Mutating a nanobody against a PadR-like transcriptional regulator

The target is a PadR-like family transcriptional regulator from the Terrabacteria group: MNTQFKKGIIELCVLKIVSNKDMYGFEVIENISKEIAVNENTIYPILRRLTKQDFFETYTESMSIGAPRKYYKITDTGLTHLHEAEVEWSSFLESVSRVLGGHSYEN

The starting binder is a 116-residue nanobody: QLQLVESGGGLVQAGGSMRLSCAASGSIIGKVMGWHRQAPGKQRELVAAIFALITAYDDSVKGRFTISRDNTKNTVYLQMNSLKVEDTAVYYCARRDFPNLNADYWGQGTQVTVSS

In silico complex, binder last:
């Protein structure tokens, strides 16, 4: 798989999952792992980049026990980007699935 | 080897609903899963596909069919509502290791018959 292509899919999934609920980094990893095999080395750079692009904002929540948690929250700019990306990826998925499934294959 | 087993097909009246299931013998995480159908004398055509959190549908089924999955059960679903006689076909589950085009897996199919 092209590295940039795979990264784009994972970024979309991160945007989508965080759009449903503010999350801290490990929580994002747990939820994304249900959809695509990923780890910290993949997810944290994505979270940093999306925050730098103003698609996420962050806040820190104090905990009674343990280190403070850094939460990611999708911005209005991030939501707009998410919706545009969803349309583009759905169209791509349909096109690829139609072309490949249209060939006659031996079963 | 990976196996895909469809179930839930049968006879249903037009306007009715039916849910198809596809059980995979291996993980579906990170795979393109889809439903295709083949009516008598026609080529197999796309019905719906799902990849991670992205879905896509053929225009003929949009608003009537919903693809979903449960990755913990390695199972893909197709909820079919407002069924029409023209939906009559054998429905096939597919797993594609996109973008690795060397490995496409197909189930045996389940018959869906919509009577008027």
């Amino acid at each position: 798989m092209n590295t940039q292509f795979k990264k784009g899919i994972i970024e979309l999934c991160v945007l989508k999952i965080v759009s449903n609920k503010d999350m801290y980094g490990f929580e994002v990893i747990e939820n994304i792992s249900k959809e695509i095999a990923v780890n910290e080395n993949t997810i944290y750079p994505i979270l940093r980049r999306l925050t730098k692009q103003d698609f996420f904002e962050t806040y820190t929540e104090s905990m009674s026990i343990g280190a403070p948690r850094k939460y990611y929250k999708i911005t209005d700019t991030g939501l707009t980007h998410l919706h545009e990306a969803e349309v583009e990826w759905s169209s791509f998925l349909e096109s690829v699935s139609r072309v490949l499934g249209g060939h006659s294959y031996e079963n | 080897q990976l196996q895909l087993v469809e179930s839930g097909g049968g006879l249903v009246q037009a306007g009715g609903s039916m849910r198809l299931s596809c059980a995979a013998s291996g993980s579906i995480i990170g795979k393109v899963m889809g439903w295709h159908r083949q009516a008598p004398g026609k080529q197999r055509e796309l019905v719906a596909a799902i990849f991670a959190l992205i879905t896509a549908y053929d225009d003929s089924v949009k608003g009537r069919f919903t693809i979903s999955r449960d990755n913990t059960k390695n199972t893909v679903y197709l909820q079919m509502n407002s069924l029409k006689v023209e939906d009559t076909a054998v429905y096939y589950c597919a797993r594609r290791d996109f973008p690795n085009l060397n490995a496409d897996y197909w189930g045996q199919g389940t018959q869906v018959t919509v009577s008027s």

All structures and binding effects here are computed predictions, and none is measured. Numbering runs sequentially along each chain and follows no antibody scheme.

The site is mostly helical, with hydrophobic target residues such as F5, I9, L12, W89 and L93 alongside charged E35, E94 and R98. The binder's CDR2 lies across much of this surface, CDR1 meets target E35 and I36, and CDR3 reaches the target's N-terminus and L100. Framework residues add packing and polar contacts. Each variant is compared with the parent, meaning the best design so far.

Can I order F51N/L53R without worrying about losing binding? No, predicted binding drops sharply. In the parent's CDR2, F51 rests on target I9 and L93, while L53 sits against target C13, K16, I17 and E35. The variant cannot be placed reliably on the target. An amide and a charge probably suit these largely nonpolar contacts poorly, though neither mutation can be blamed alone.

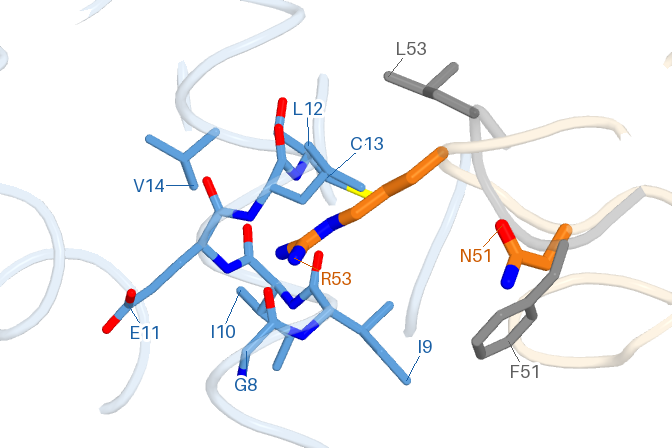
F51N/L53R is overlaid on the parent's pose, with old side chains gray, new ones orange and target residues, including I9, L12 and C13, blue. In every panel, a dashed line is a polar contact in that particular model; a bond that most other predictions lack is treated as absent in the text.

Hypothetically, would P99D make this nanobody worse or better at binding? Better, the prediction says, and P99D is carried forward. The CDR3 proline touches target M1. Aspartate keeps that contact and adds a hydrogen bond to the M1 backbone, and binder F98 now reaches M1 too. The added bond, or a loop freed from proline's constraint, may account for the gain.

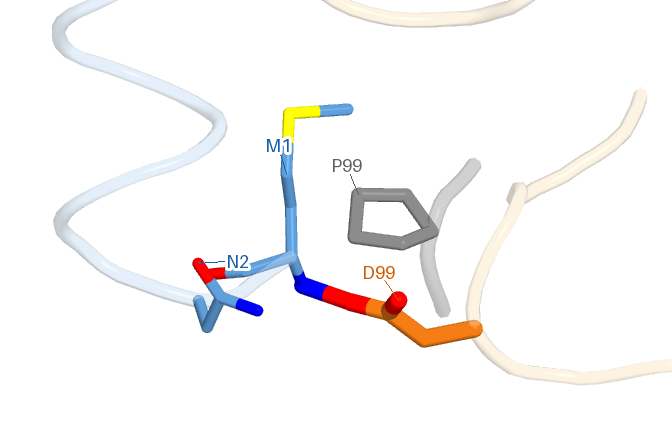
P99D is shown beside target M1 and N2.

Does I54V weaken or strengthen binding? It is predicted to strengthen it, and joins P99D in the parent. Isoleucine at this CDR2 position contacts target L12, W89, S90 and L93. Valine, one carbon smaller, keeps all but L12. It may fit more comfortably, but the contacts alone do not explain the improvement.

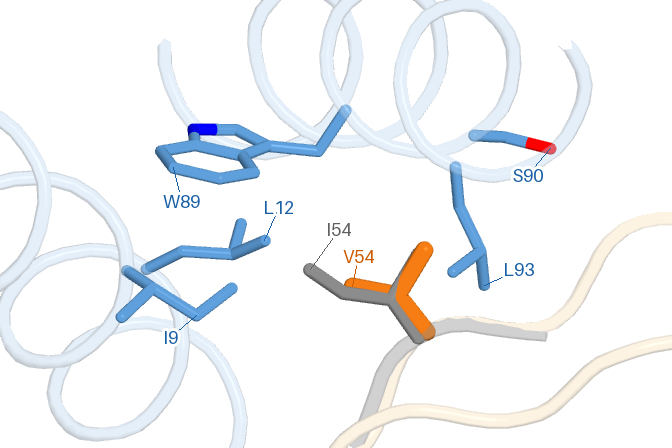
I54V is shown among target I9, L12, W89, S90 and L93.

Is V54T/F98I good or bad for binding? Bad, by prediction, so the parent stays. Binder T54 meets the same target W89, S90 and L93 as valine, while in CDR3, I98 trades target M1, F92 and V96 for F5. A hydroxyl in nonpolar surroundings could be costly, as could losing the aromatic ring, and this pair does not separate the two.

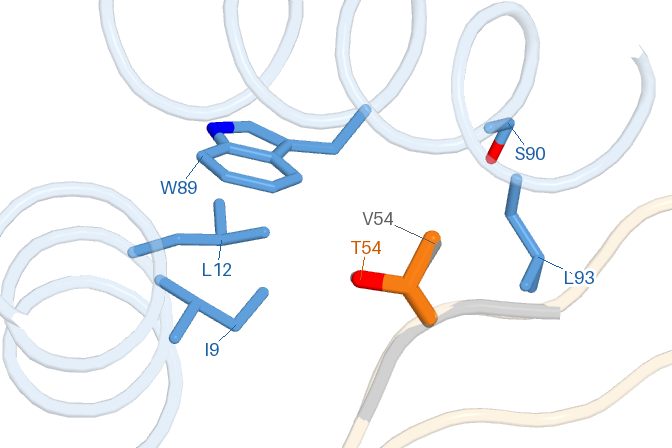
V54T is shown with target I9, L12, W89, S90 and L93.

Could I order A52Y/D99L and expect to keep binding? No, computed binding is far worse. The small CDR2 alanine only grazes target I9, C13 and E35, and binder D99 hydrogen-bonds to target M1. No dependable pose emerges for the variant. Tyrosine may be too large for its space, and leucine's side chain cannot hydrogen-bond, so either or both could be responsible.

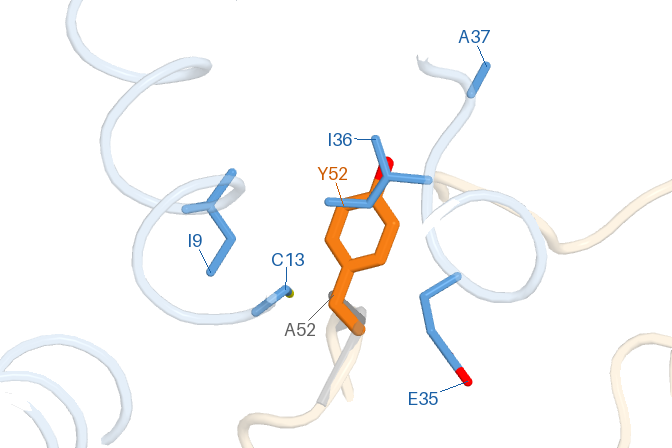
A52Y is laid onto the parent's pose near target I9, C13, E35 and I36.

Would V32H make for a worse binder or a better one? A much worse one, according to the prediction. V32, in CDR1, leans on target L93, and with histidine there the binding pose becomes uncertain. A larger, more polar ring is probably a poor match for this hydrophobic spot.

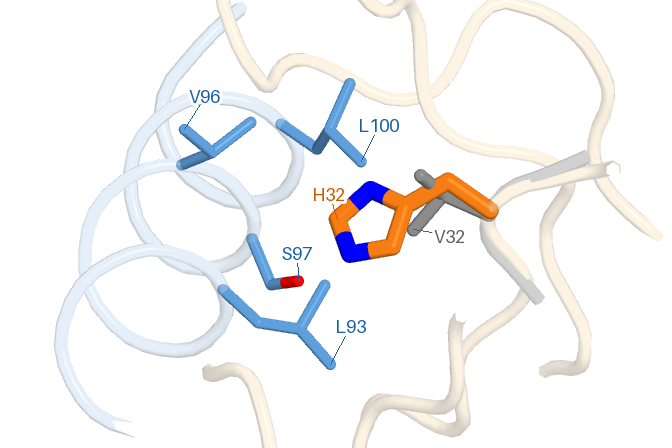
V32H is overlaid on the parent's pose beside target L93, V96, S97 and L100.

Does T55V/D58E strengthen or weaken binding? It weakens predicted binding, and the pair is dropped. CDR2 position 55 keeps its hydrogen bond to target S90, which uses the binder's backbone. Binder E58 preserves the salt bridge to target R98, but its longer side chain also brings negative charge near target E94. That repulsion is a plausible cause, although T55V may contribute.

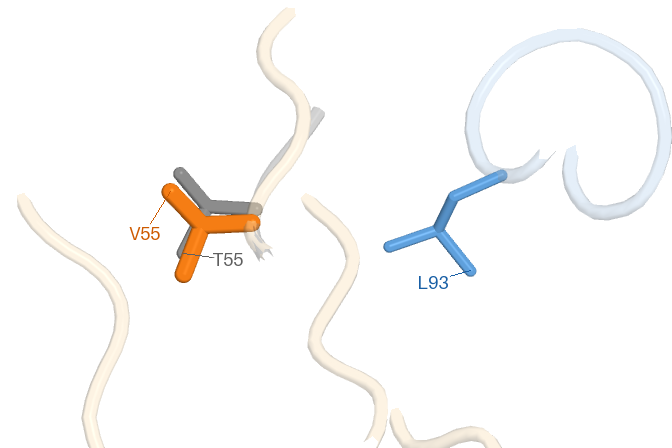
T55V is shown next to target L93.

Good or bad for binding: I29L/D99F? Very bad, as modelled. In the parent, I29 of CDR1 lies against target I36, and binder D99 bonds to the backbone of target M1. The variant has no trustworthy pose from which to read contacts. Replacing a small acid with an aromatic ring is the more drastic change, but this pair cannot show which mutation matters.

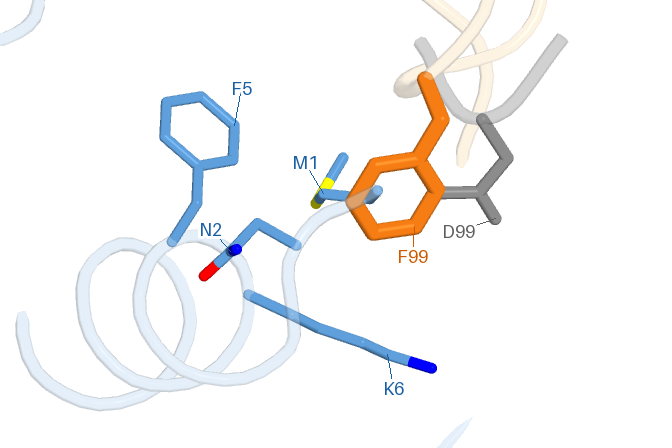
D99F is laid onto the parent's pose with target M1, N2, F5 and K6.

Can I order F98I alone without losing binding? Yes, binding is expected to hold about steady, though the parent keeps F98. Isoleucine stays on target M1 and exchanges target F92 and V96 for F5, apparently an even hydrophobic trade. This points to V54T as the liability in V54T/F98I, at least in that combination.

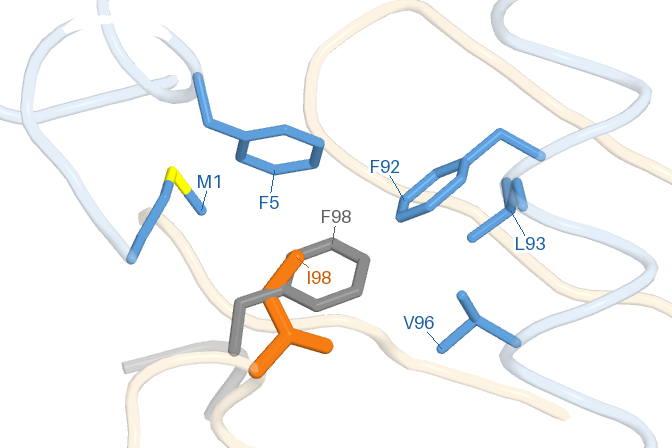
F98I is shown with target M1, F5, F92 and V96.

Hypothetically, is the binder better or worse with L53G/R96L? Far worse, in the prediction. Glycine removes the CDR2 side chain that lies on target C13, K16, I17 and E35, while R96L removes a CDR3 charge beside target L100. The variant finds no convincing placement. Lost packing at position 53 is a reasonable suspect, though the two mutations are confounded here.

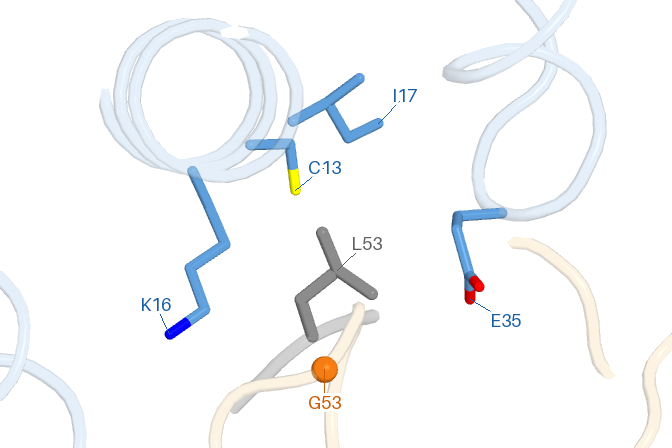
L53G is shown with target C13, K16, I17 and E35.

Does L53G by itself weaken or strengthen binding? It greatly weakens computed binding. Glycine loses target C13 and I17 and only brushes K16 and E35, and binder V54 also slips off target L93. The leucine appears to anchor this part of CDR2, and its removal is enough to account for the L53G/R96L result.

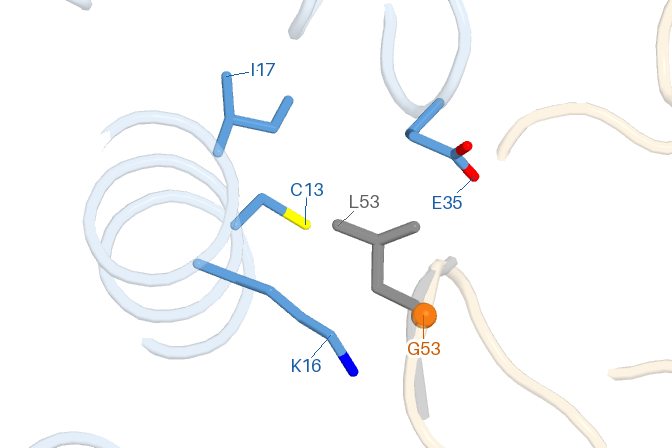
L53G alone is shown facing target C13, K16, I17 and E35.

Is D99F alone good or bad for binding? It is predicted to be very bad. Phenylalanine cannot make aspartate's hydrogen bond to target M1, and the complex no longer has a reliable pose. The original proline also lacks that bond yet holds a pose, so hydrophobic bulk probably adds to the harm. D99F suffices to explain I29L/D99F, leaving the effect of I29L unknown.

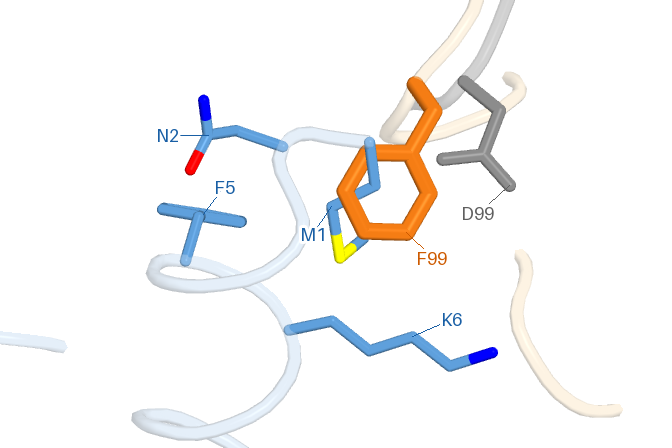
D99F alone is overlaid on the parent's pose near target M1, N2, F5 and K6.

Can I order D99W without putting binding at risk? No, modelled binding falls steeply. Tryptophan puts a still larger ring where binder D99 meets target M1, and its contacts cannot be assigned with confidence. Together with the phenylalanine and leucine variants, this suggests that large hydrophobic residues do not suit position 99.

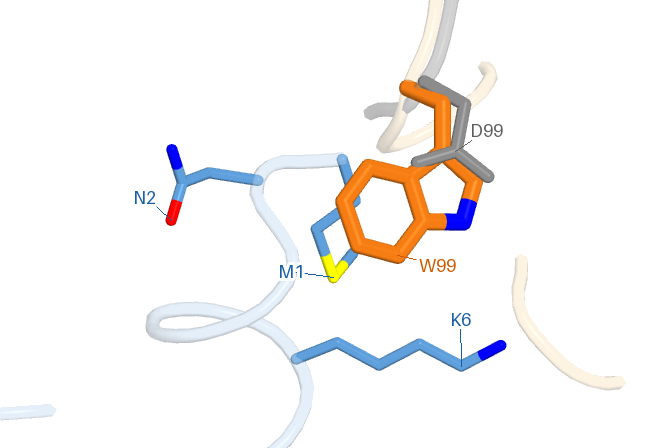
D99W is laid onto the parent's pose beside target M1, N2 and K6.

Would F51L/A56G leave binding worse or better? Neither, as it is predicted to stay about the same, and the parent is unchanged. Binder L51 retains target I9 and L93 and swaps M1 for F5. Also in CDR2, A56 sits against target L93 and E94, whereas glycine only skims these and S90. Position 51 seems not to need an aromatic ring, although a gain from one mutation could mask a loss from the other.

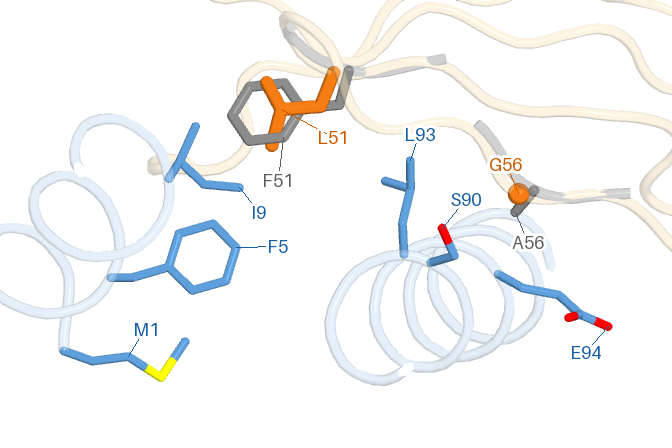
F51L/A56G is shown with target F5, I9, S90, L93 and E94.

Does A56S weaken or strengthen the interaction? It is computed to weaken it. Serine keeps alanine's contacts with target L93 and E94 and adds a hydrogen bond to the backbone of target S90, so the contacts offer no clear explanation. Perhaps the new bond does not repay the cost of stripping water from a hydroxyl beside a leucine.

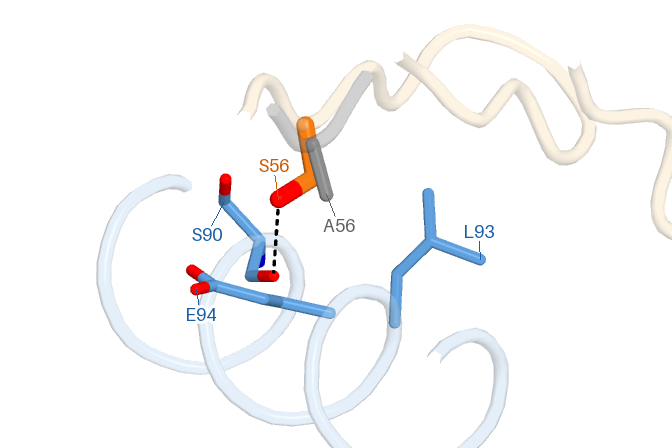
A56S is shown against target S90, L93 and E94.

Good or bad for binding: R96L alone? Neither, with predicted binding roughly level, so R96 stays. Leucine maintains the contact with target L100 and adds target S97, while binder V54 loses touch with target L93. The arginine's charge seems dispensable, which supports L53G as the damaging half of L53G/R96L.

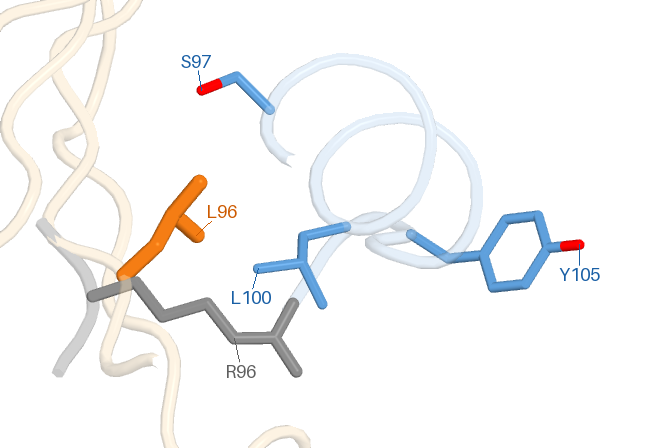
R96L is shown near target S97, L100 and Y105.

Can I order F51V/F98I without worrying about binding? Yes, binding is predicted to improve, and both mutations are kept. Binder V51 holds on to target I9 and L93 but releases M1, and I98 moves from target M1, F92 and V96 to F5, K6, I9 and I36. Elsewhere, binder V54 gains target I9, binder D99 makes a backbone hydrogen bond to target N2, and binder L101 reaches target F5, while binder V32 leaves target L93. Since F98I alone is about neutral, F51V makes the difference in this combination, perhaps by leaving room for CDR3 to settle differently. Whether it would help alone is untested.

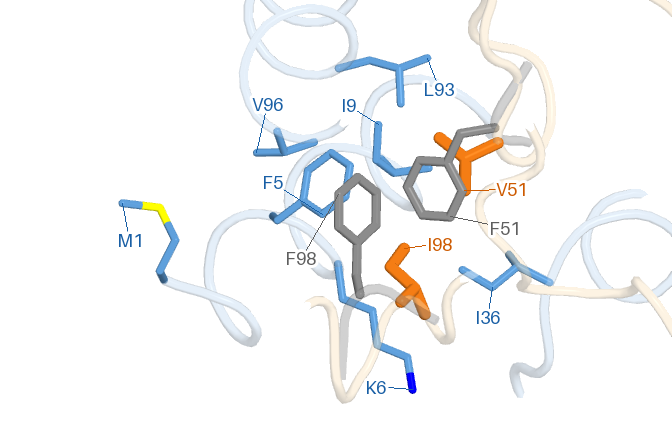
F51V/F98I is shown with target F5, K6, I9, I36 and L93.

The best design overall carries F51V/I54V/F98I/P99D: QLQLVESGGGLVQAGGSMRLSCAASGSIIGKVMGWHRQAPGKQRELVAAIVALVTAYDDSVKGRFTISRDNTKNTVYLQMNSLKVEDTAVYYCARRDIDNLNADYWGQGTQVTVSS

Its predicted binding is far better than the starting design's, and the modelled interface is moderately confident. In that model, binder D99 also forms a salt bridge with target K6, and binder V32 rests on target F5.

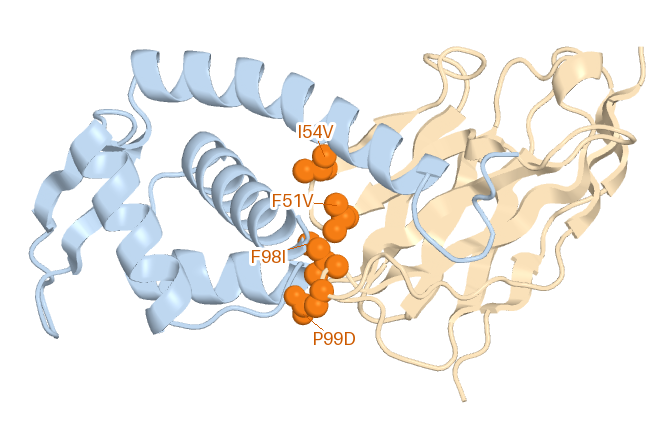
The whole final complex is shown with the target pale blue, the binder pale orange and the side chains that differ from the start as orange spheres.

What does this target want from a binder? The predictions favor a hydrophobic CDR2, with leucine at 53 against target C13 and I17, valine at 54 against target W89 and L93, and a nonpolar residue at 51 over target I9 and L93. Valine at 51 paired with isoleucine at 98 does best among the combinations tried. At binder 99 they favor aspartate, which offers hydrogen bonding and a complementary charge near target N2 and K6, while binder 96 accepts arginine or leucine. Polar links from binder G30, R69 and N71 to target E35 persist in the final design, though their importance is untested.

The predictions argue against removing the side chain at binder 53, placing bulky hydrophobic residues at 99, or using histidine at 32 or serine at 56. With less certainty, because the evidence comes from paired mutations, they also disfavor polar residues at 51 and 54, arginine at 53, tyrosine at 52, and a longer acid at 58, where reaching target R98 risks repulsion from target E94.